# A nanobody on a mixed helical surface of a bacterial methyltransferase domain

## The site and the starting binder

The target is a methyltransferase domain-containing protein from Bacteria. The site studied here poses a mixed chemical problem. Leucine, isoleucine and alanine side chains offer a greasy surface along the helices, but lysines, arginines and acidic residues lie close by. A binder must cover the first without burying charge badly against the second.

Target sequence: MTIKLDIGYIPCHPKIVDAMLTLAHLTEKDVLYDLGCGDGRIIIRAAQQYNVKGIGIDLDPQRIKQANINAKLAGVNRRVTFLCQNLFDTQISQATVVTLYLLPHLNLKLLPLLLKQLQPGSRIVSRDFDMGDWVASKIWHLQVEEEEVKLYYWVVR

Starting nanobody sequence: QVQLQESGGGLVQAGGSLRLSCAASGRTFSILPMGWFRQAPGTEREFVAAINWSNGRTYYADSVKGRFTISIDKAKNTVYLQMNSLKPEDTAVYYCAALALDSSYYLVTYWGQGTQVTVSS

Residues are numbered sequentially along each chain as shown, not by an antibody scheme. Structures and outcomes alike were computed; nobody measured an affinity, and whether any of these designs truly binds is unknown.

In the starting model, the binder's Pro33 (CDR1), Ala50 (CDR2) and Ala97 (CDR3) rested on target Leu73, while framework Phe37 and Phe47 covered Lys72. The rest of CDR3 ran past target residues Pro14, Arg41, Asp39 and Ile69.

## CDR3 beside Pro14 and Arg41

The first variant carried Y105V. Tyr105, in CDR3, hydrogen-bonded to target His13 and Glu145, packed against His13 and Pro14, and made a backbone hydrogen bond to Arg41. This binder was predicted to bind more weakly than the starting design, which remained the running best. The model did not place the variant confidently, so its new contacts cannot be read. A likely reason is that valine has neither an aromatic ring nor a side-chain hydrogen-bonding group.

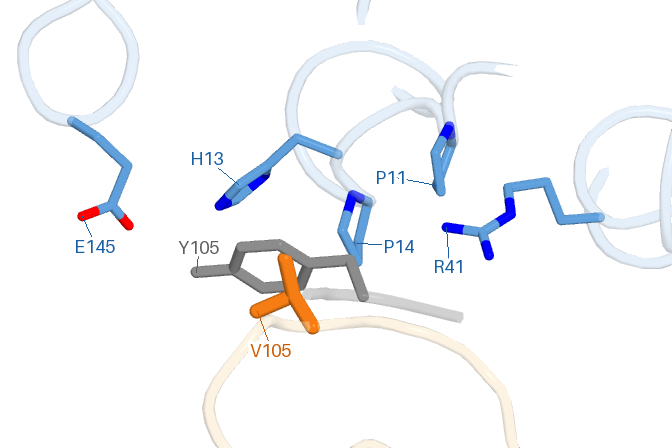
Y105V in close-up near target His13, Pro14, Arg41 and Glu145, with the old side chain in gray, the new one in orange and target residues in blue. In every panel, a dashed line is a polar contact in that particular model; the text follows the consensus of the predictions, so the two can differ.

The next variant was L101Y. Leu101, also in CDR3, packed against target Pro14. Scoring suggested better binding to the target, and L101Y was carried forward into the running best. Tyr101 lay against both Pro14 and Arg41, probably because its larger aromatic side chain covers more surface than leucine.

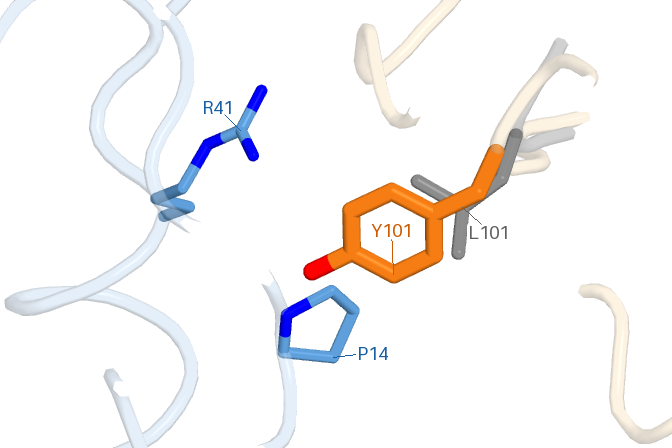
L101Y in close-up, with target Pro14 and Arg41.

Two changes then came together, Y59I in CDR2 and Y105S in CDR3. Tyr59 packed on target Gly75; Tyr105 touched His13 and Pro14, hydrogen-bonded to Glu145 and made its backbone hydrogen bond to Arg41. The predicted outcome was a large loss of binding, and the running best stood. No reliable pose emerged. Both changes removed an aromatic ring, a plausible cause, but the pair cannot be separated. Y105V, weaker on its own, hints that position 105 contributed.

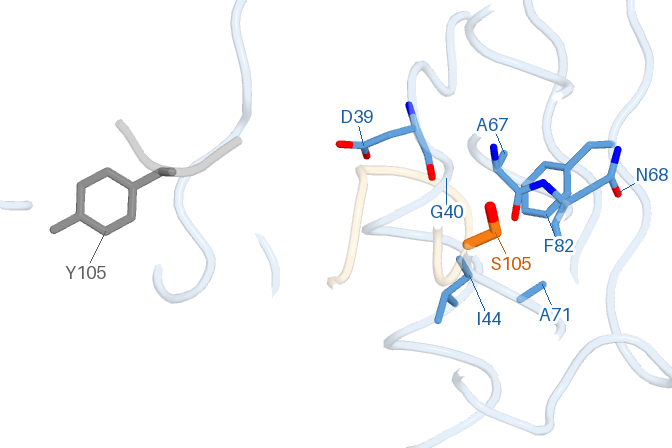
The Y105S change in close-up, laid onto the earlier pose, with target residues including Asp39, Ile44 and Phe82.

Y106N altered the neighboring CDR3 residue. Tyr106 packed on target Tyr9 and Pro11. In terms of binding the target, the change presumably made the binder superior to the running best, so Y106N joined L101Y. Asn106 made only slight contact with Asp39 and Arg41. Elsewhere, Phe37 gained packing on Lys72, while Leu99 lost Leu73 and Leu107 lost Asn70. These contacts do not explain the predicted gain.

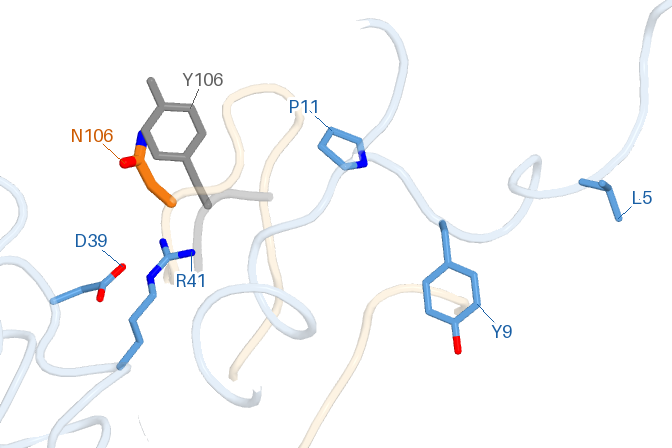
Y106N in close-up, with target Tyr9, Pro11, Asp39 and Arg41.

## CDR1 and CDR2 over Leu73

G35D tested a CDR1 position where glycine lay lightly against target Leu73. This binder was predicted to bind far more weakly than the running best, which was unchanged. The variant's pose was too uncertain to give contacts. Glycine has no side chain, so aspartate probably introduced unwelcome bulk, along with a charge, beside a hydrophobic residue.

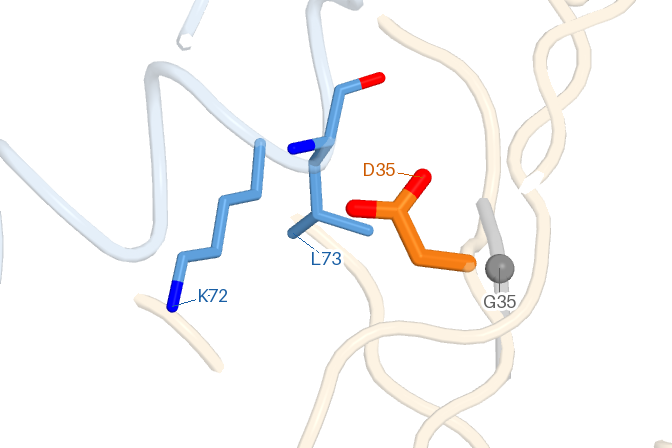
G35D in close-up, laid onto the earlier pose beside target Lys72 and Leu73.

The following variant combined Y59S in CDR2 with L99W in CDR3. Tyr59 packed on target Gly75 and Leu99 on Asn70. Scoring suggested much poorer binding, and neither change was carried forward. The model gave no trustworthy arrangement for either new residue. Serine gives up an aromatic surface and tryptophan is bulkier than leucine; either could have hurt, and the pair does not show which did.

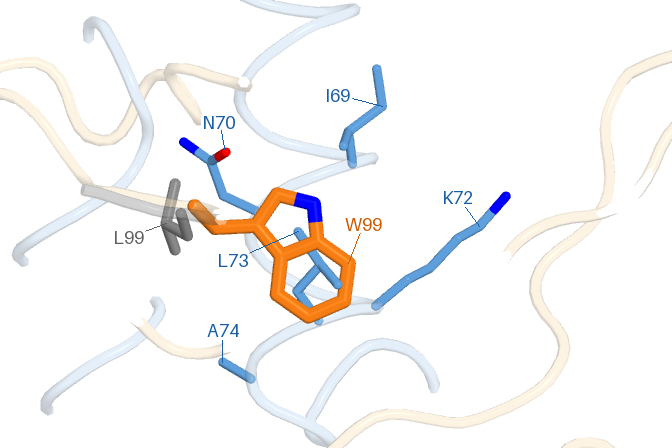
The L99W change in close-up, laid onto the earlier pose near target Ile69, Asn70 and Leu73.

In A50R, a small CDR2 residue packed on target Leu73 gave way to arginine. The predicted outcome was a large loss of binding, leaving the running best as it was. Contacts for Arg50 could not be assigned with confidence. A long, charged side chain is probably a poor match for a spot where alanine had met leucine.

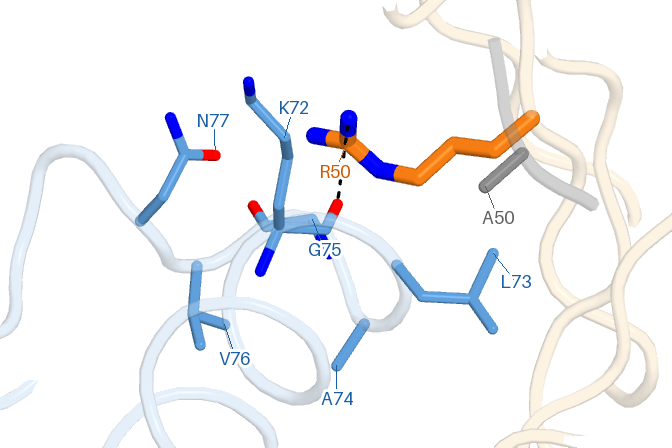
A50R in close-up, with target Lys72, Leu73, Ala74 and Gly75.

## CDR3 from Asp39 to Ile69

N106S and L107V were introduced together. Asn106 lightly touched target Asp39 and Arg41, while Leu107 packed on both and made a backbone hydrogen bond to Asp39. In terms of binding the target, the pair presumably made the binder far inferior to the running best, which stood. The interface was not confidently modeled. Valine offers less hydrophobic surface than leucine, which may have mattered, but the serine change confounds the comparison.

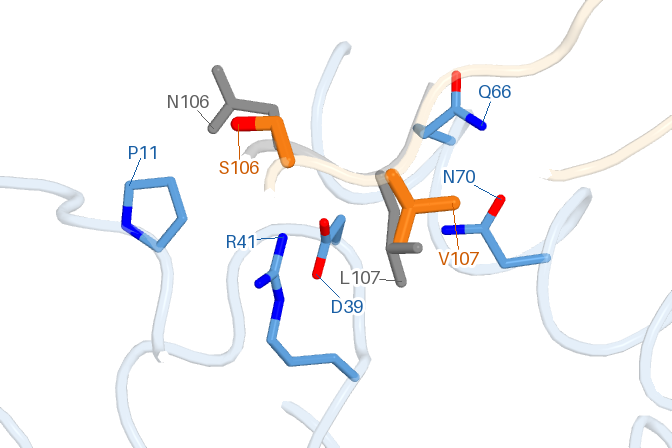
N106S and L107V in close-up, with target Pro11, Asp39, Arg41 and Asn70.

Another CDR3 pair, L99Y and T109F, followed. Leu99 packed on target Asn70; Thr109 hydrogen-bonded to Gln66 and Asn70 and packed on Ile69. This binder was predicted to bind much more weakly than the running best, and both changes were dropped. Neither new side chain had a dependable placement. Phenylalanine cannot replace threonine's side-chain hydrogen bonds, a possible cause, though the tyrosine may have contributed too.

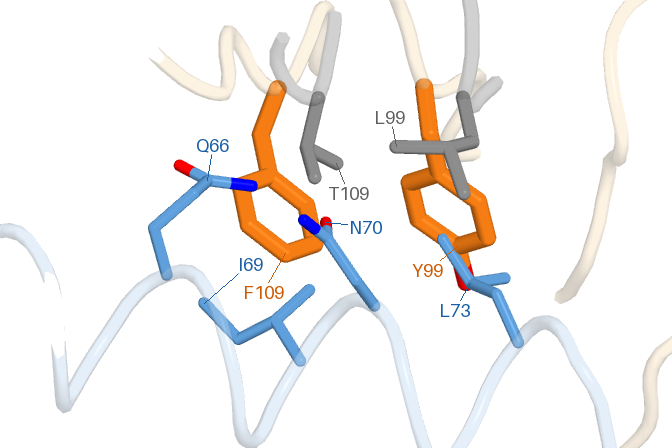
L99Y and T109F in close-up, laid onto the earlier pose near target Gln66, Ile69, Asn70 and Leu73.

## Gly35 and the tip of CDR3

G35A returned to the CDR1 glycine, still in light contact with target Leu73. Scoring suggested much poorer binding to the target, so glycine remained in the running best. Again the pose was unreliable. Alanine adds only a methyl group and no charge, so the likelier inference is that position 35 tolerates little or no side chain.

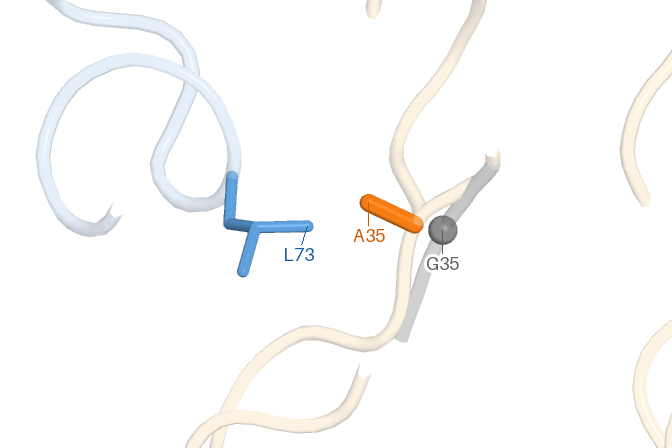
G35A in close-up, laid onto the earlier pose beside target Leu73.

Y101T changed the CDR3 tyrosine, which at this stage packed on target Pro14. The predicted outcome was a loss of binding, and Tyr101 was retained. Thr101 kept no lasting contact with the target, and Thr109 lost its hydrogen bond to Asn70. Threonine is smaller and has no ring, which probably left Pro14 less well covered.

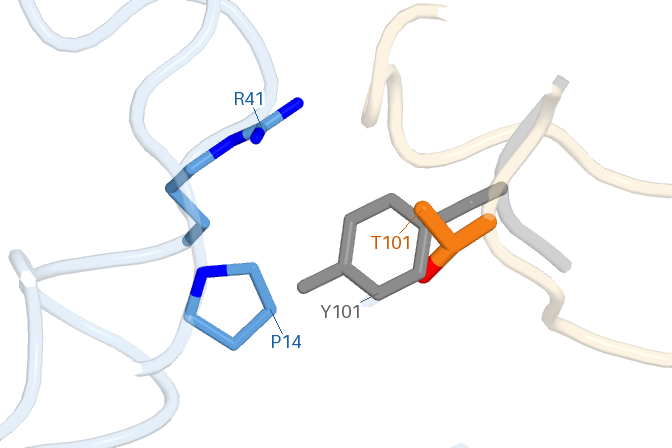
Y101T in close-up, with target Pro14 and Arg41.

G35S and Y101K were then combined. Gly35 grazed target Leu73, and Tyr101 packed on Pro14. In terms of binding the target, this variant was presumably far inferior to the running best, which did not change. No contacts could be assigned securely. The serine may well have been harmful, since alanine and aspartate each fared badly at position 35, but the lysine's share is unknown.

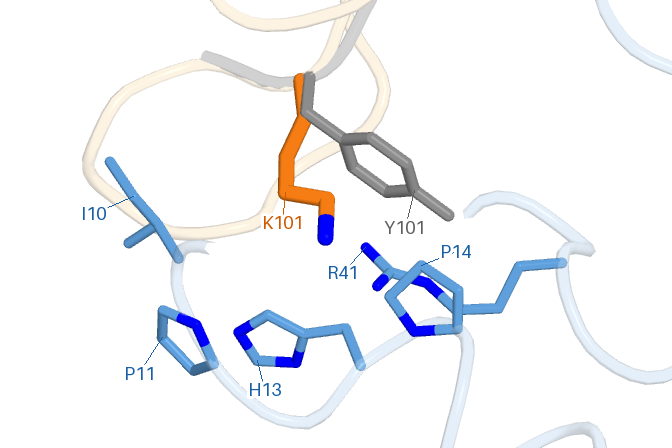
The Y101K change in close-up, laid onto the earlier pose near target Pro11, Pro14 and Arg41.

N106S was also examined alone. Asn106 made slight contact with target Asp39 and Arg41. This binder was predicted to bind more weakly than the running best, so asparagine stayed. Ser106 touched Pro11 and Arg41 just as lightly. Leu99 gained packing on Leu73 and Leu107 on Asn70, while Phe37 lost Lys72. The contacts do not account for the loss.

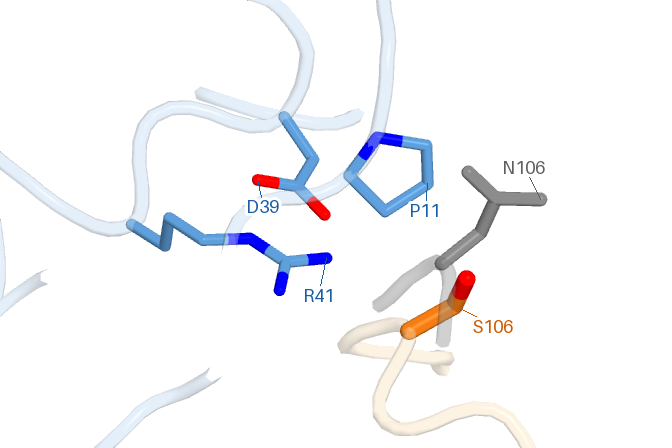
N106S in close-up, with target Pro11, Asp39 and Arg41.

## CDR2 and CDR3 around the helical surface

N52Q affected a CDR2 residue that brushed target Gln48. Scoring suggested essentially unchanged binding, and the change was not carried forward. The Gln52 side chain formed a hydrogen bond to the backbone of Leu73, and Leu107 gained packing on Asn70. Glutamine's greater length probably helped it make the new bond, yet that brought no clear predicted benefit.

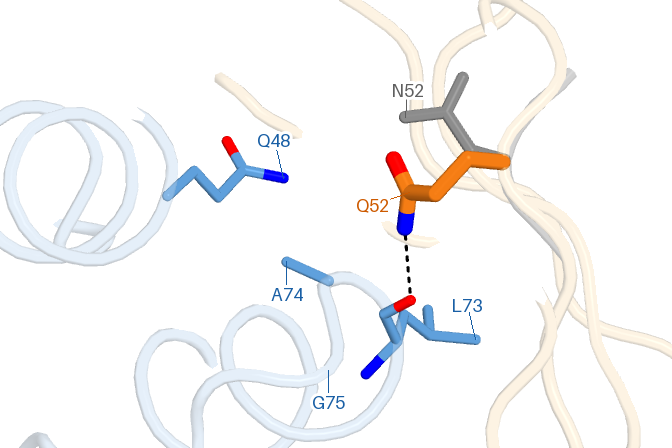
N52Q in close-up, with target Gln48, Leu73 and Ala74.

Y101G and Y105E came as a CDR3 pair. Tyr101 packed on target Pro14; Tyr105 packed on His13 and made a backbone hydrogen bond to Arg41. The predicted outcome was a large loss of binding, and both tyrosines stayed. The pose was not reliable enough to show replacement contacts. The pair removed two aromatic rings and brought a negative charge toward the region of Glu145, a plausible but unseparated set of causes.

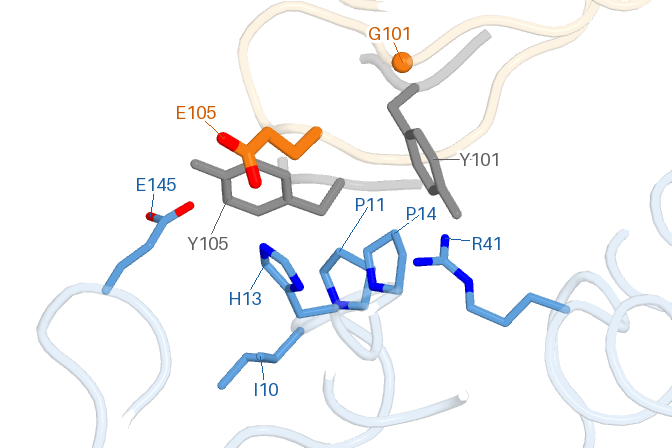
Y101G and Y105E in close-up, with target His13, Pro14, Arg41 and Glu145.

P33N in CDR1 and A50G in CDR2 were made together. Pro33 and Ala50 both packed on target Leu73. In terms of binding the target, the pair presumably made the binder far superior to the running best, and both changes were carried forward. Asn33 packed on Leu73 and Ala74, while Gly50 had no steady contact. Tyr59 gained packing on Leu73 and a side-chain hydrogen bond to its backbone; Leu99 also gained Leu73, though Thr109 lost its hydrogen bond to Gln66. The smaller glycine may have made room for this rearrangement, but neither change can claim the gain alone.

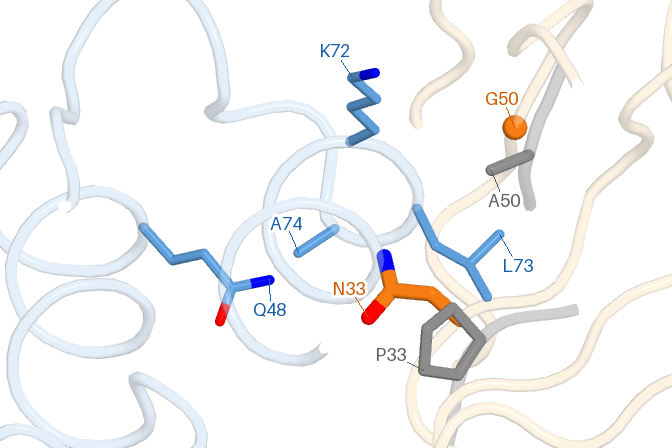
P33N and A50G in close-up, with target Gln48, Lys72, Leu73 and Ala74.

N106E placed an acid where Asn106 had lightly touched target Pro11, Asp39 and Arg41. This binder was predicted to bind more weakly than the running best, which kept asparagine. Glu106 packed on Pro11 and formed a salt bridge with Arg41, but also sat near the like charge of Asp39. Thr109 regained Gln66, while Leu99 lost Ala74 and Leu107 lost its backbone hydrogen bond to Asn70. Repulsion from Asp39 probably offset some of the salt bridge's value.

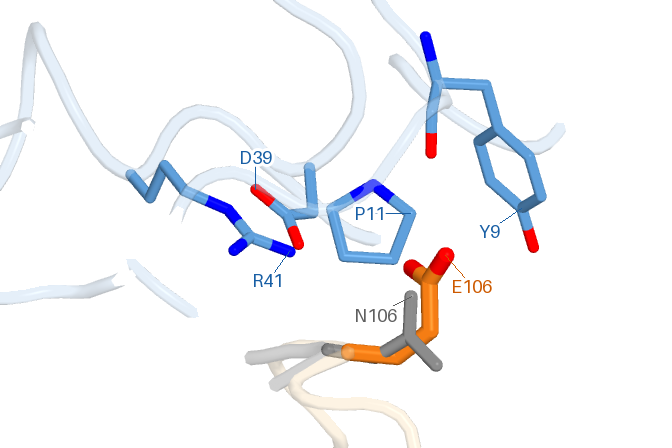
N106E in close-up, with target Tyr9, Pro11, Asp39 and Arg41.

## What this site asks of a binder

The overall best design carried L101Y, Y106N, P33N and A50G, and was predicted to bind far more strongly than the starting nanobody.

Final nanobody sequence: QVQLQESGGGLVQAGGSLRLSCAASGRTFSILNMGWFRQAPGTEREFVAGINWSNGRTYYADSVKGRFTISIDKAKNTVYLQMNSLKPEDTAVYYCAALAYDSSYNLVTYWGQGTQVTVSS

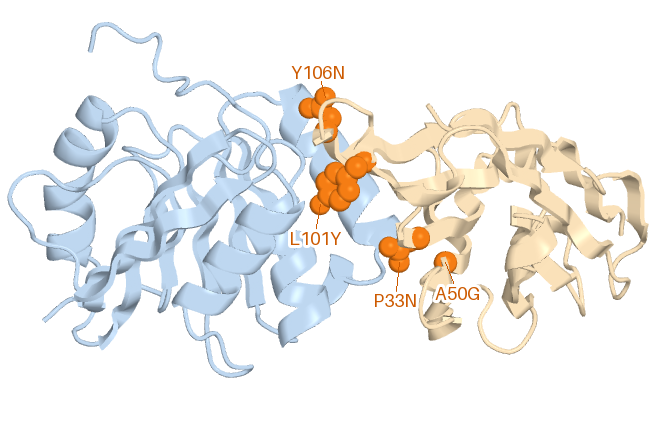
The whole final complex, with the target in pale blue, the binder in pale orange and the changed side chains as orange spheres.

The predictions favor a close, mostly uncharged fit around target Leu73. Asn33, Tyr59, Ala97 and Leu99 all contacted it in the final model, with Phe37 and Phe47 covering neighboring Lys72. Position 35 should stay glycine: alanine and aspartate were each predicted to be far worse. Position 50 favors a very small residue and disfavors arginine, although glycine's benefit was seen only alongside Asn33.

Along CDR3, the predictions favor tyrosine at 101, against Pro14, over leucine or threonine. They also favor keeping Tyr105, whose ring and hydrogen bond serve His13, Pro14 and Glu145. Asparagine was preferred at 106 over tyrosine, serine and glutamate, for reasons its light contacts leave unclear; the glutamate result warns that a salt bridge to Arg41 may not pay when Asp39 is close.

Leu99, Leu107 and Thr109 appear worth keeping for their contacts with Asn70 and its neighbors, but their replacements were tested only in pairs, so that advice is tentative. The same caution applies to Tyr59. Overall, the predictions favor aromatic rings at the Pro14 edge, small or neutral residues over Leu73, and avoiding added bulk at position 35 or new charge where it meets leucine or a like charge.